Tuning a nanobody against a YbaB/EbfC family protein

A helical surface that mixes oily methionines and phenylalanines with charged side chains poses a double problem: a binder has to cover the nonpolar patches while leaving each charge either paired or in water. The target here, a YbaB/EbfC family nucleoid-associated protein from Actinoallomurus, presented such a surface. All structures and binding effects described here were computed, and none was measured.

Target sequence: MTPYEGAIDASQGMEGVRKKLTEQAERFAEARTKLAEARGRGEAADGKVVVEVARGGALQSLKIDPRAMRLGSEALAEAILEAAGKAGQDITDQTNELMKPAFGDPEKLAEQWGAGKPDGPVSPNEAMSRAMGLFEDIFKRYS

Starting nanobody sequence: EVQLVESGGGLVQAGGSLRLSCVASGIFYNPLFMAWYRQPPGNERDWVATIINEYTYYADSVKGRFTVSRDNAKNTLYLQMNSLEPEDTATYYCWDFLDDIWGQGTLVTVSS

Folding the sequences together gives this model.
Amino acid sequence: MTPYEGAIDASQGMEGVRKKLTEQAERFAEARTKLAEARGRGEAADGKVVVEVARGGALQSLKIDPRAMRLGSEALAEAILEAAGKAGQDITDQTNELMKPAFGDPEKLAEQWGAGKPDGPVSPNEAMSRAMGLFEDIFKRYS
Amino acid sequence: EVQLVESGGGLVQAGGSLRLSCVASGIFYNPLFMAWYRQPPGNERDWVATIINEYTYYADSVKGRFTVSRDNAKNTLYLQMNSLEPEDTATYYCWDFLDDIWGQGTLVTVSS
């Protein structure tokens, strides 16, 4: 059974796809609140330097174990930069994992968005065009 | 705070080329889902191109002429526009889907 067989027939084809896209966009809008609150965490110097960052890279916290002060200023600075880099990668990884359920297989997006159906988009590019229009409209409501 | 800034617009003759840039101001910022839109004078905003991870999609009106790419190390999204036509005249915007952030736009004018 395809994703469309249980909920969509020919008379409901593009309207069913549009409803599913709307629900997907609403879930993404809600997830953006989660991402705005997300923090990336990174460590260096055997855990003696810990950095947390927000999306966009703003430092949220920096913790330095007093024993790390013995590294000297240059090595401590390098440890801070290392920890910050890891914190940035952590926030990127969290973002990618959020995206994966919705866009984990970009080749299948067109099918999910109606490409190839009798009264639907004729190509993946056309399906994407319609989806982007719906997403833009829905995200405006959440702004 | 992340902001998107477009640049590279200007006046160009039909048949010419331009490359637009969209630079994100934040660090540790790697958006997976970015798009270009354009708004012709006096008209609604139209979708131009999208990049998701490494996959690209284009409006039929620009397919084969425009190419989207990005450089994650520079937090920059590019739109290479070739074989420009007067109908491509518009203000071009970039959009970060996950963060719902739009740039301020860059004007492209294509003269005949």

Numbering runs sequentially along each chain, not by an antibody scheme. At the start, the nanobody's first binding loop, CDR1, lay along the target helix bearing Thr92 and Met99. CDR2 met target Phe103, Pro106 and Met128, while CDR3 reached target Arg32, Arg55 and Phe135.

Trial 1, G26H+N53T+Y58W, gave a much higher predicted affinity than the starting design. Binder Trp58 kept the backbone hydrogen bond to target Asn125 and added packing against that residue, plausibly through its broader ring. His26 and Thr53 of the binder only grazed the target. No single substitution could be credited, and all three were carried forward.

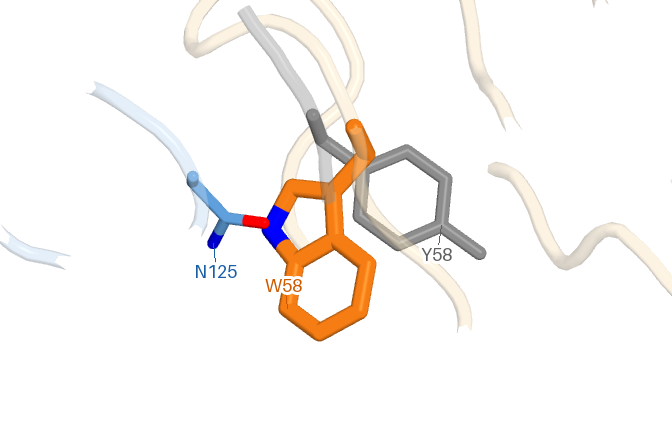
Y58W beside target Asn125, with the old side chain in gray, the new one in orange and the target in blue. Dashes in these pictures mark polar contacts in a single prediction; some don't hold up in repeat predictions, and the text doesn't count them.

In trial 2, Y55F+Y57F+F97L, predicted affinity was much lower than for the best design so far. Without its hydroxyl, binder residue 55 lost a hydrogen bond to the backbone of target Gly104. Binder Phe57 kept target Met128 but let go of Leu109 and Pro124, whereas Leu97 retained its predecessor's partners. The thinner CDR2 contact may have contributed, and the variant was dropped.

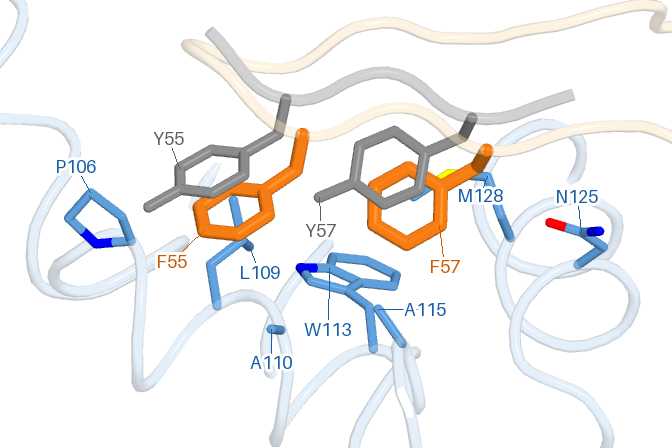
Y57F and Y55F, with target residues including Pro106, Leu109 and Met128.

Trial 3 combined Y57F+F97L+D99Y and lowered predicted affinity. Binder Asp99 had formed a salt bridge with target Arg55; tyrosine rested against the arginine but offered no opposite charge. Binder residues 57 and 97 also lost target Leu109 and Phe28, respectively, so several causes were possible. None of these substitutions was kept.

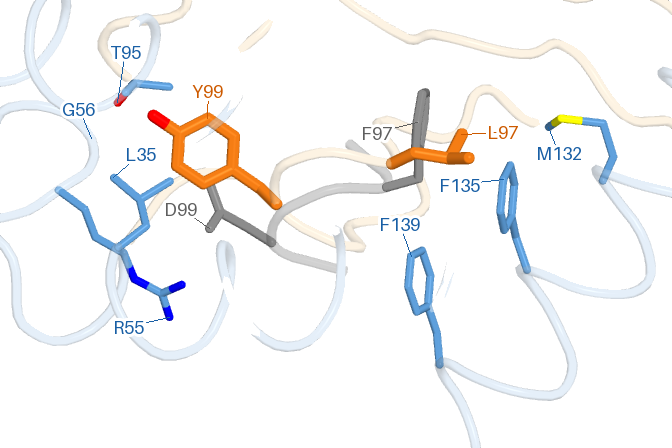
F97L and D99Y, with target residues including Arg55, Met132, Phe135 and Phe139.

F28M alone, in trial 4, also gave lower predicted affinity and was discarded. The binder's methionine touched target Gly57 and Ala84, just as phenylalanine had. A flat, rigid ring may cover such small residues better than a flexible chain does, although the unchanged partners could not establish that.

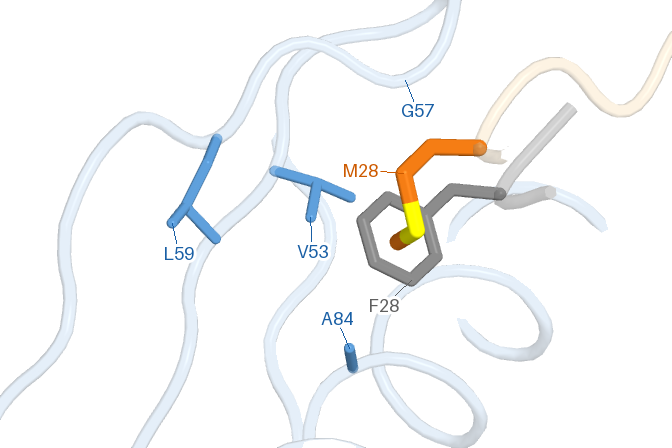
Binder substitution F28M among target Val53, Gly57, Leu59 and Ala84.

With F33W+Y57F+D99F in trial 5, predicted affinity came out lower. The bulkier binder Trp33 kept target Phe103 but exchanged Thr95 and Met99 for target Phe28. As in trial 3, the salt bridge to target Arg55 and the contact with Leu109 disappeared, making both recurring suspects. The best design so far stood.

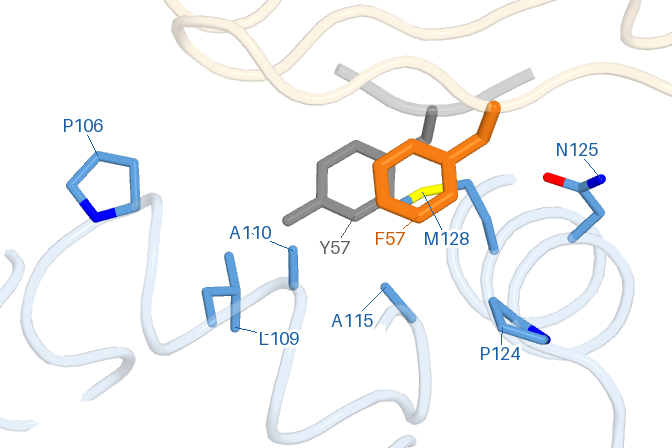
Y57F, with target residues including Leu109, Pro124 and Met128.

Trial 6, Y55S+W58Q+W95D, made predicted affinity much lower and was rejected. No reliable complex emerged, so only the old contacts offered clues. Binder Trp95 had covered target Met132, Phe135, Glu136 and Phe139. Aspartate would remove that cover and put a negative charge near the glutamate, though two other aromatic side chains were lost at the same time.

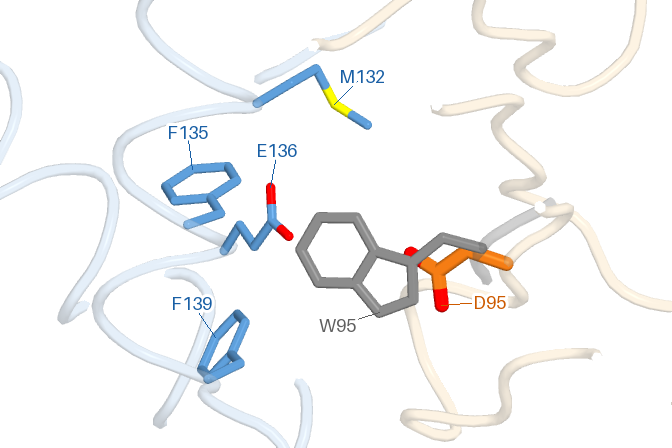
W95D, with target Met132, Phe135, Glu136 and Phe139.

For Y55F+F97M+L98F, trial 7, predicted affinity was again much lower. Binder residue 55 lost its hydrogen bond to target Gly104, and binder Phe98 reached target Ala31 and Arg55 while leaving Met99. Elsewhere, binder Phe33 came away from target Phe103. These mixed changes did not clearly explain so large a drop, and the set was abandoned.

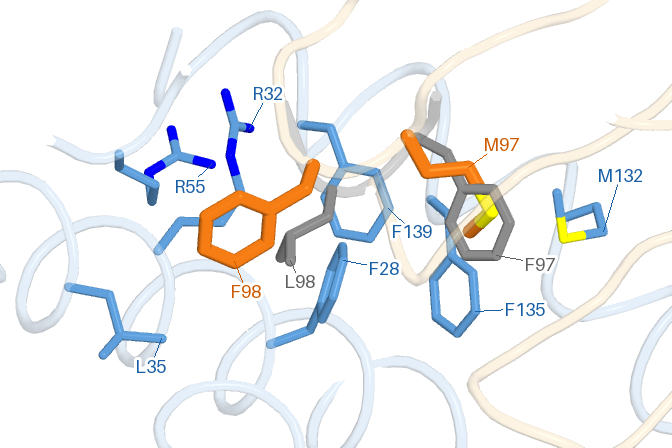
L98F and F97M, with target residues including Phe28, Arg32, Leu35 and Phe135.

Trial 8, T53S+F97I+L98F, left predicted affinity about the same. Binder Phe98 this time held target Met99 and added Arg55 and Thr95, while binder Ile97 lost target Phe28 and Ser53 made no lasting contact. Gains and losses may have cancelled. The variant was not adopted, but it showed that L98F could be tolerated.

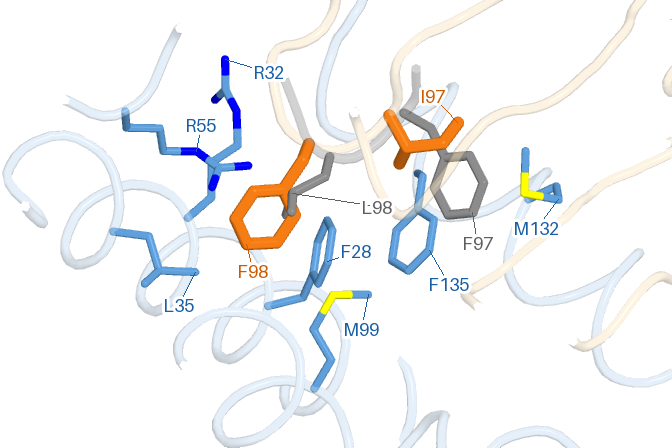
L98F and F97I, with target residues including Arg32, Arg55, Met99 and Met132.

Trial 9 made the single substitution I52A, and predicted affinity was higher. The binder's alanine still touched target Phe103 but no longer reached Met128, and nearby binder Tyr55 gained target Asp105. Removing a branched side chain may have let CDR2 settle more comfortably, even though some contacts were lost. Ala52 joined the best design so far.

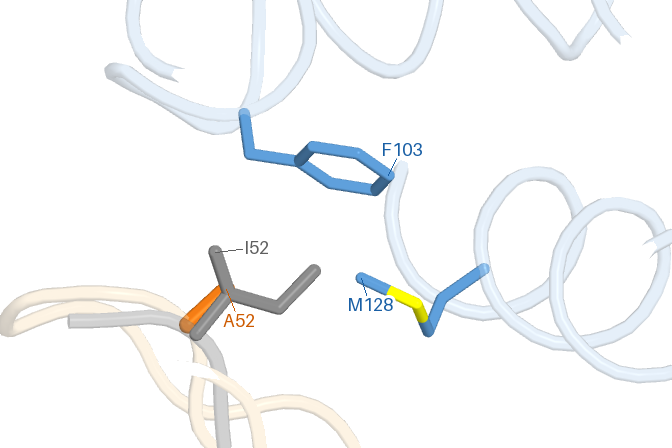
I52A, with target Phe103 and Met128.

T56L, in trial 10, lowered predicted affinity and was not retained. Both side chains merely brushed target Asn125, so leucine added oily surface with little to bury it against. Binder Trp58 also stopped packing against Asn125, suggesting an indirect cost.

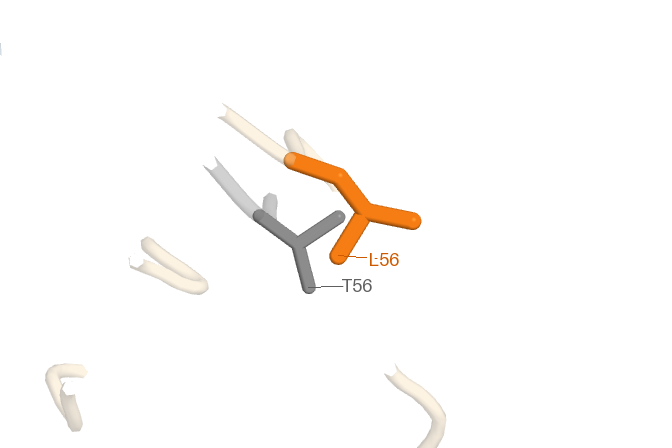
T56L, with no target residue near enough to be drawn.

Trial 11 introduced F28S+F33L+Y55M, with much lower predicted affinity. Binder Ser28 gave up target Gly57 and Ala84, binder Leu33 lost target Thr95 and Met99, and binder Met55 scarcely reached target Pro106. Thinning three patches of packing at once probably explained the result, and the variant was set aside.

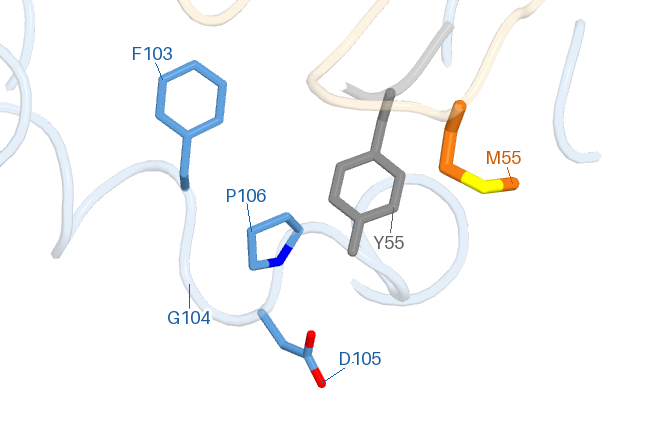
Y55M, with target Phe103, Gly104, Asp105 and Pro106.

Trial 12, H26G, restored a starting residue and left predicted affinity essentially unchanged. The binder's histidine had only skimmed target Gly56, and glycine made no stable contact. His26 stayed, but the gain in trial 1 now seemed more likely to have come from N53T, Y58W or both.

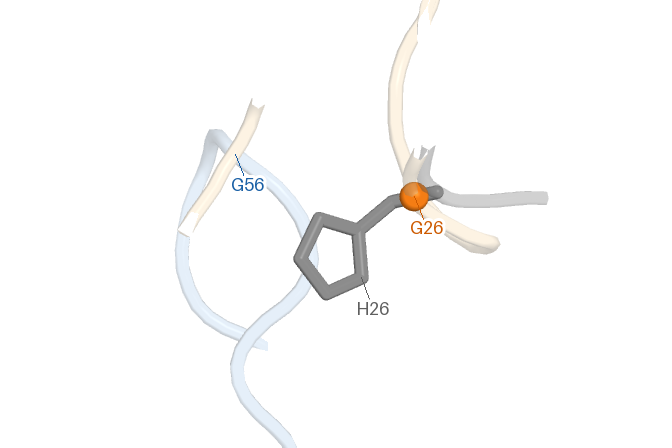
H26G beside target Gly56.

After Y57S in trial 13, predicted affinity was much lower. Binder Tyr57 had spanned target Pro106, Leu109, Pro124, Asn125 and Met128; with serine, the nanobody could not be placed reliably. Because this substitution came alone, it was good evidence that the large ring mattered, probably by bridging two stretches of the target. Tyrosine remained.

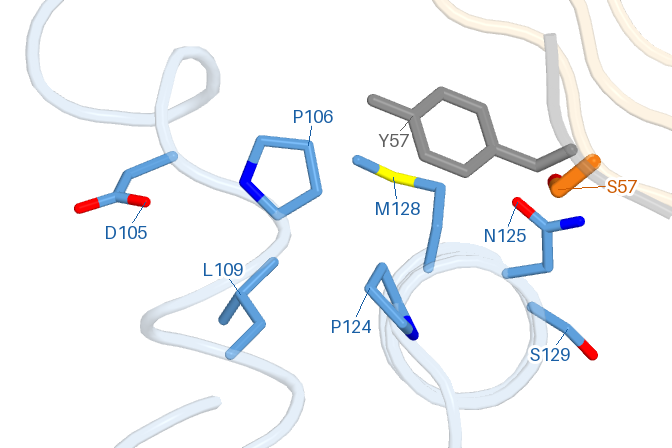
Y57S, with target residues including Pro106, Leu109, Pro124 and Met128.

Trial 14, T50G+T53S+L98A, yielded lower predicted affinity. Binder Gly50 lost target Met128, and binder Ala98 lost target Phe28 and the backbone hydrogen bond to Arg32. The nanobody shifted, taking its Trp47 off target Met128 and Ser129. A new hydrogen bond from binder Ser53 to target Asn96 apparently did not compensate, and nothing was carried forward.

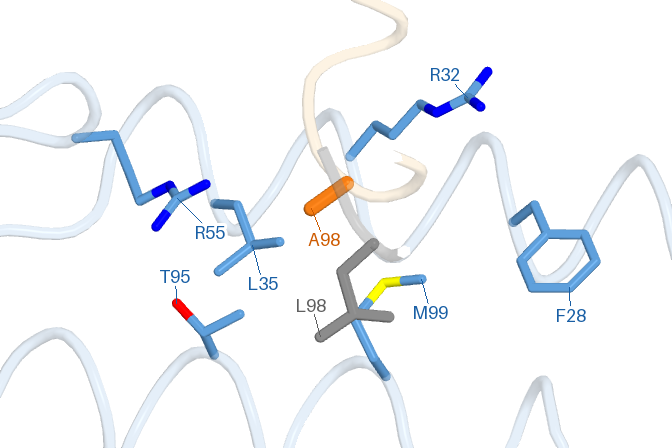
L98A, with target residues including Phe28, Arg32 and Met99.

Y55T+Y57R+L98F, in trial 15, gave much lower predicted affinity and no dependable binding geometry. Arginine would bring a charge into the largely nonpolar patch that binder Tyr57 had covered. That reading agreed with trial 13, although the other substitutions could have contributed. The best design so far was unchanged.

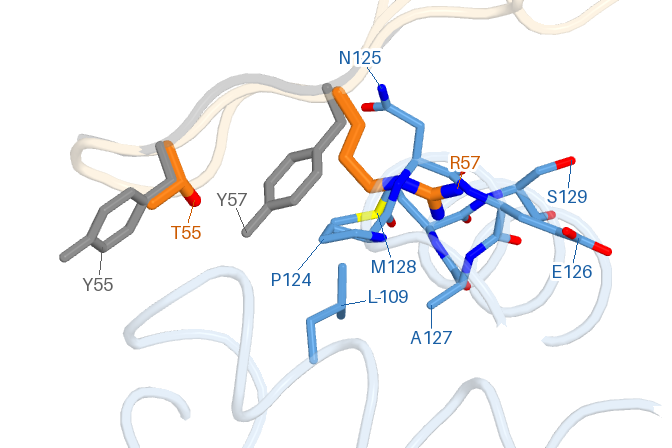
Y57R and Y55T, laid onto the earlier design's pose, with target residues including Leu109, Pro124 and Met128.

In trial 16, H26P+Y55V+W58L, predicted affinity was higher. Binder Val55 still lay against target Gly104 and Pro106, so an aromatic ring was not essential there. Binder Leu58 kept the hydrogen bond to target Asn125, which used the backbone, and binder Pro26 hardly met the target. Meanwhile, binder Phe33 gained target Asn96 and Lys100, and binder Tyr57 formed a hydrogen bond to the backbone of target Phe103. The benefit may therefore have come through better seating of neighbours. All three substitutions were kept.

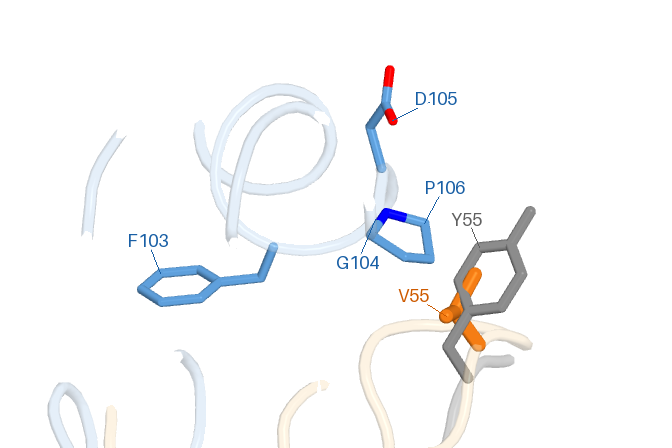
Y55V, with target Phe103, Gly104, Asp105 and Pro106.

Trial 17, T50N, sent predicted affinity much lower. Binder Thr50 had rested on target Met128, and with asparagine no trustworthy complex was obtained. A longer, more polar side chain lacking threonine's methyl group probably suited this methionine-rich spot poorly. Threonine was retained.

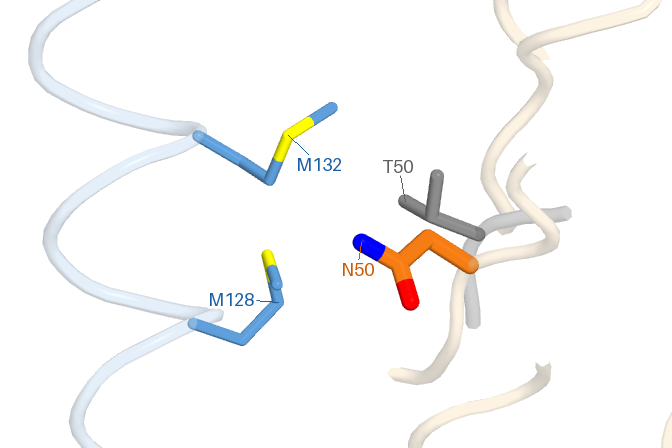
T50N, with target Met128 and Met132.

With N30D in trial 18, predicted affinity held about level. Binder Asn30 had only grazed target Thr92, whereas aspartate packed against it and formed a hydrogen bond. However, binder Tyr37 lost its hydrogen bond to target Glu136. That loss, or the cost of drawing a charge out of water, may have offset the gain, and Asn30 stayed.

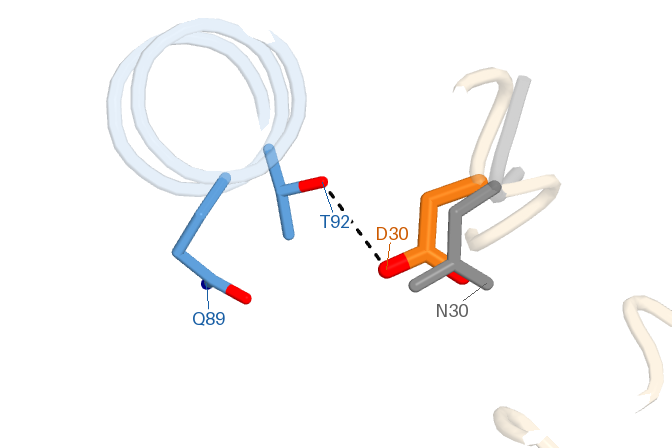
N30D, with target Gln89 and Thr92.

The best design overall came from trial 16. It differed from the start by G26P+I52A+N53T+Y55V+Y58L, and had a confidently modelled interface and much higher predicted affinity.

Final sequence: EVQLVESGGGLVQAGGSLRLSCVASPIFYNPLFMAWYRQPPGNERDWVATIATEVTYLADSVKGRFTVSRDNAKNTLYLQMNSLEPEDTATYYCWDFLDDIWGQGTLVTVSS

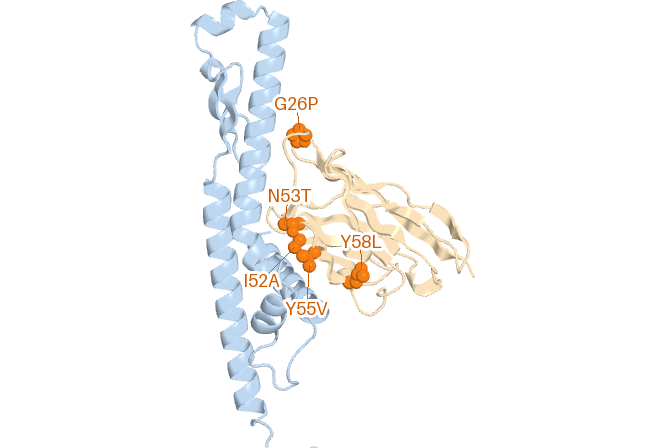
The whole final complex, with the target in pale blue, the binder in pale orange and the side chains that differ from the start as orange spheres.

The predictions favored a binder that covered this target's nonpolar patches with side chains of fitting size. Single substitutions gave the clearest support: on the binder, tyrosine at 57 across target Pro106, Leu109 and Met128, threonine at 50 against Met128, phenylalanine at 28 near target Ala84, and a small alanine at 52 beside target Phe103. Combined substitutions suggested, less firmly, keeping binder Phe33 and Trp95 aromatic, a large nonpolar residue at 98, and Asp99 paired with target Arg55. Binder positions 55 and 58 accepted valine and leucine together, while 26 and 30 seemed to matter little. The predictions argued against polar or charged replacements over the nonpolar patches, against extra oily bulk with nothing to cover, and against assuming that an added contact means higher affinity.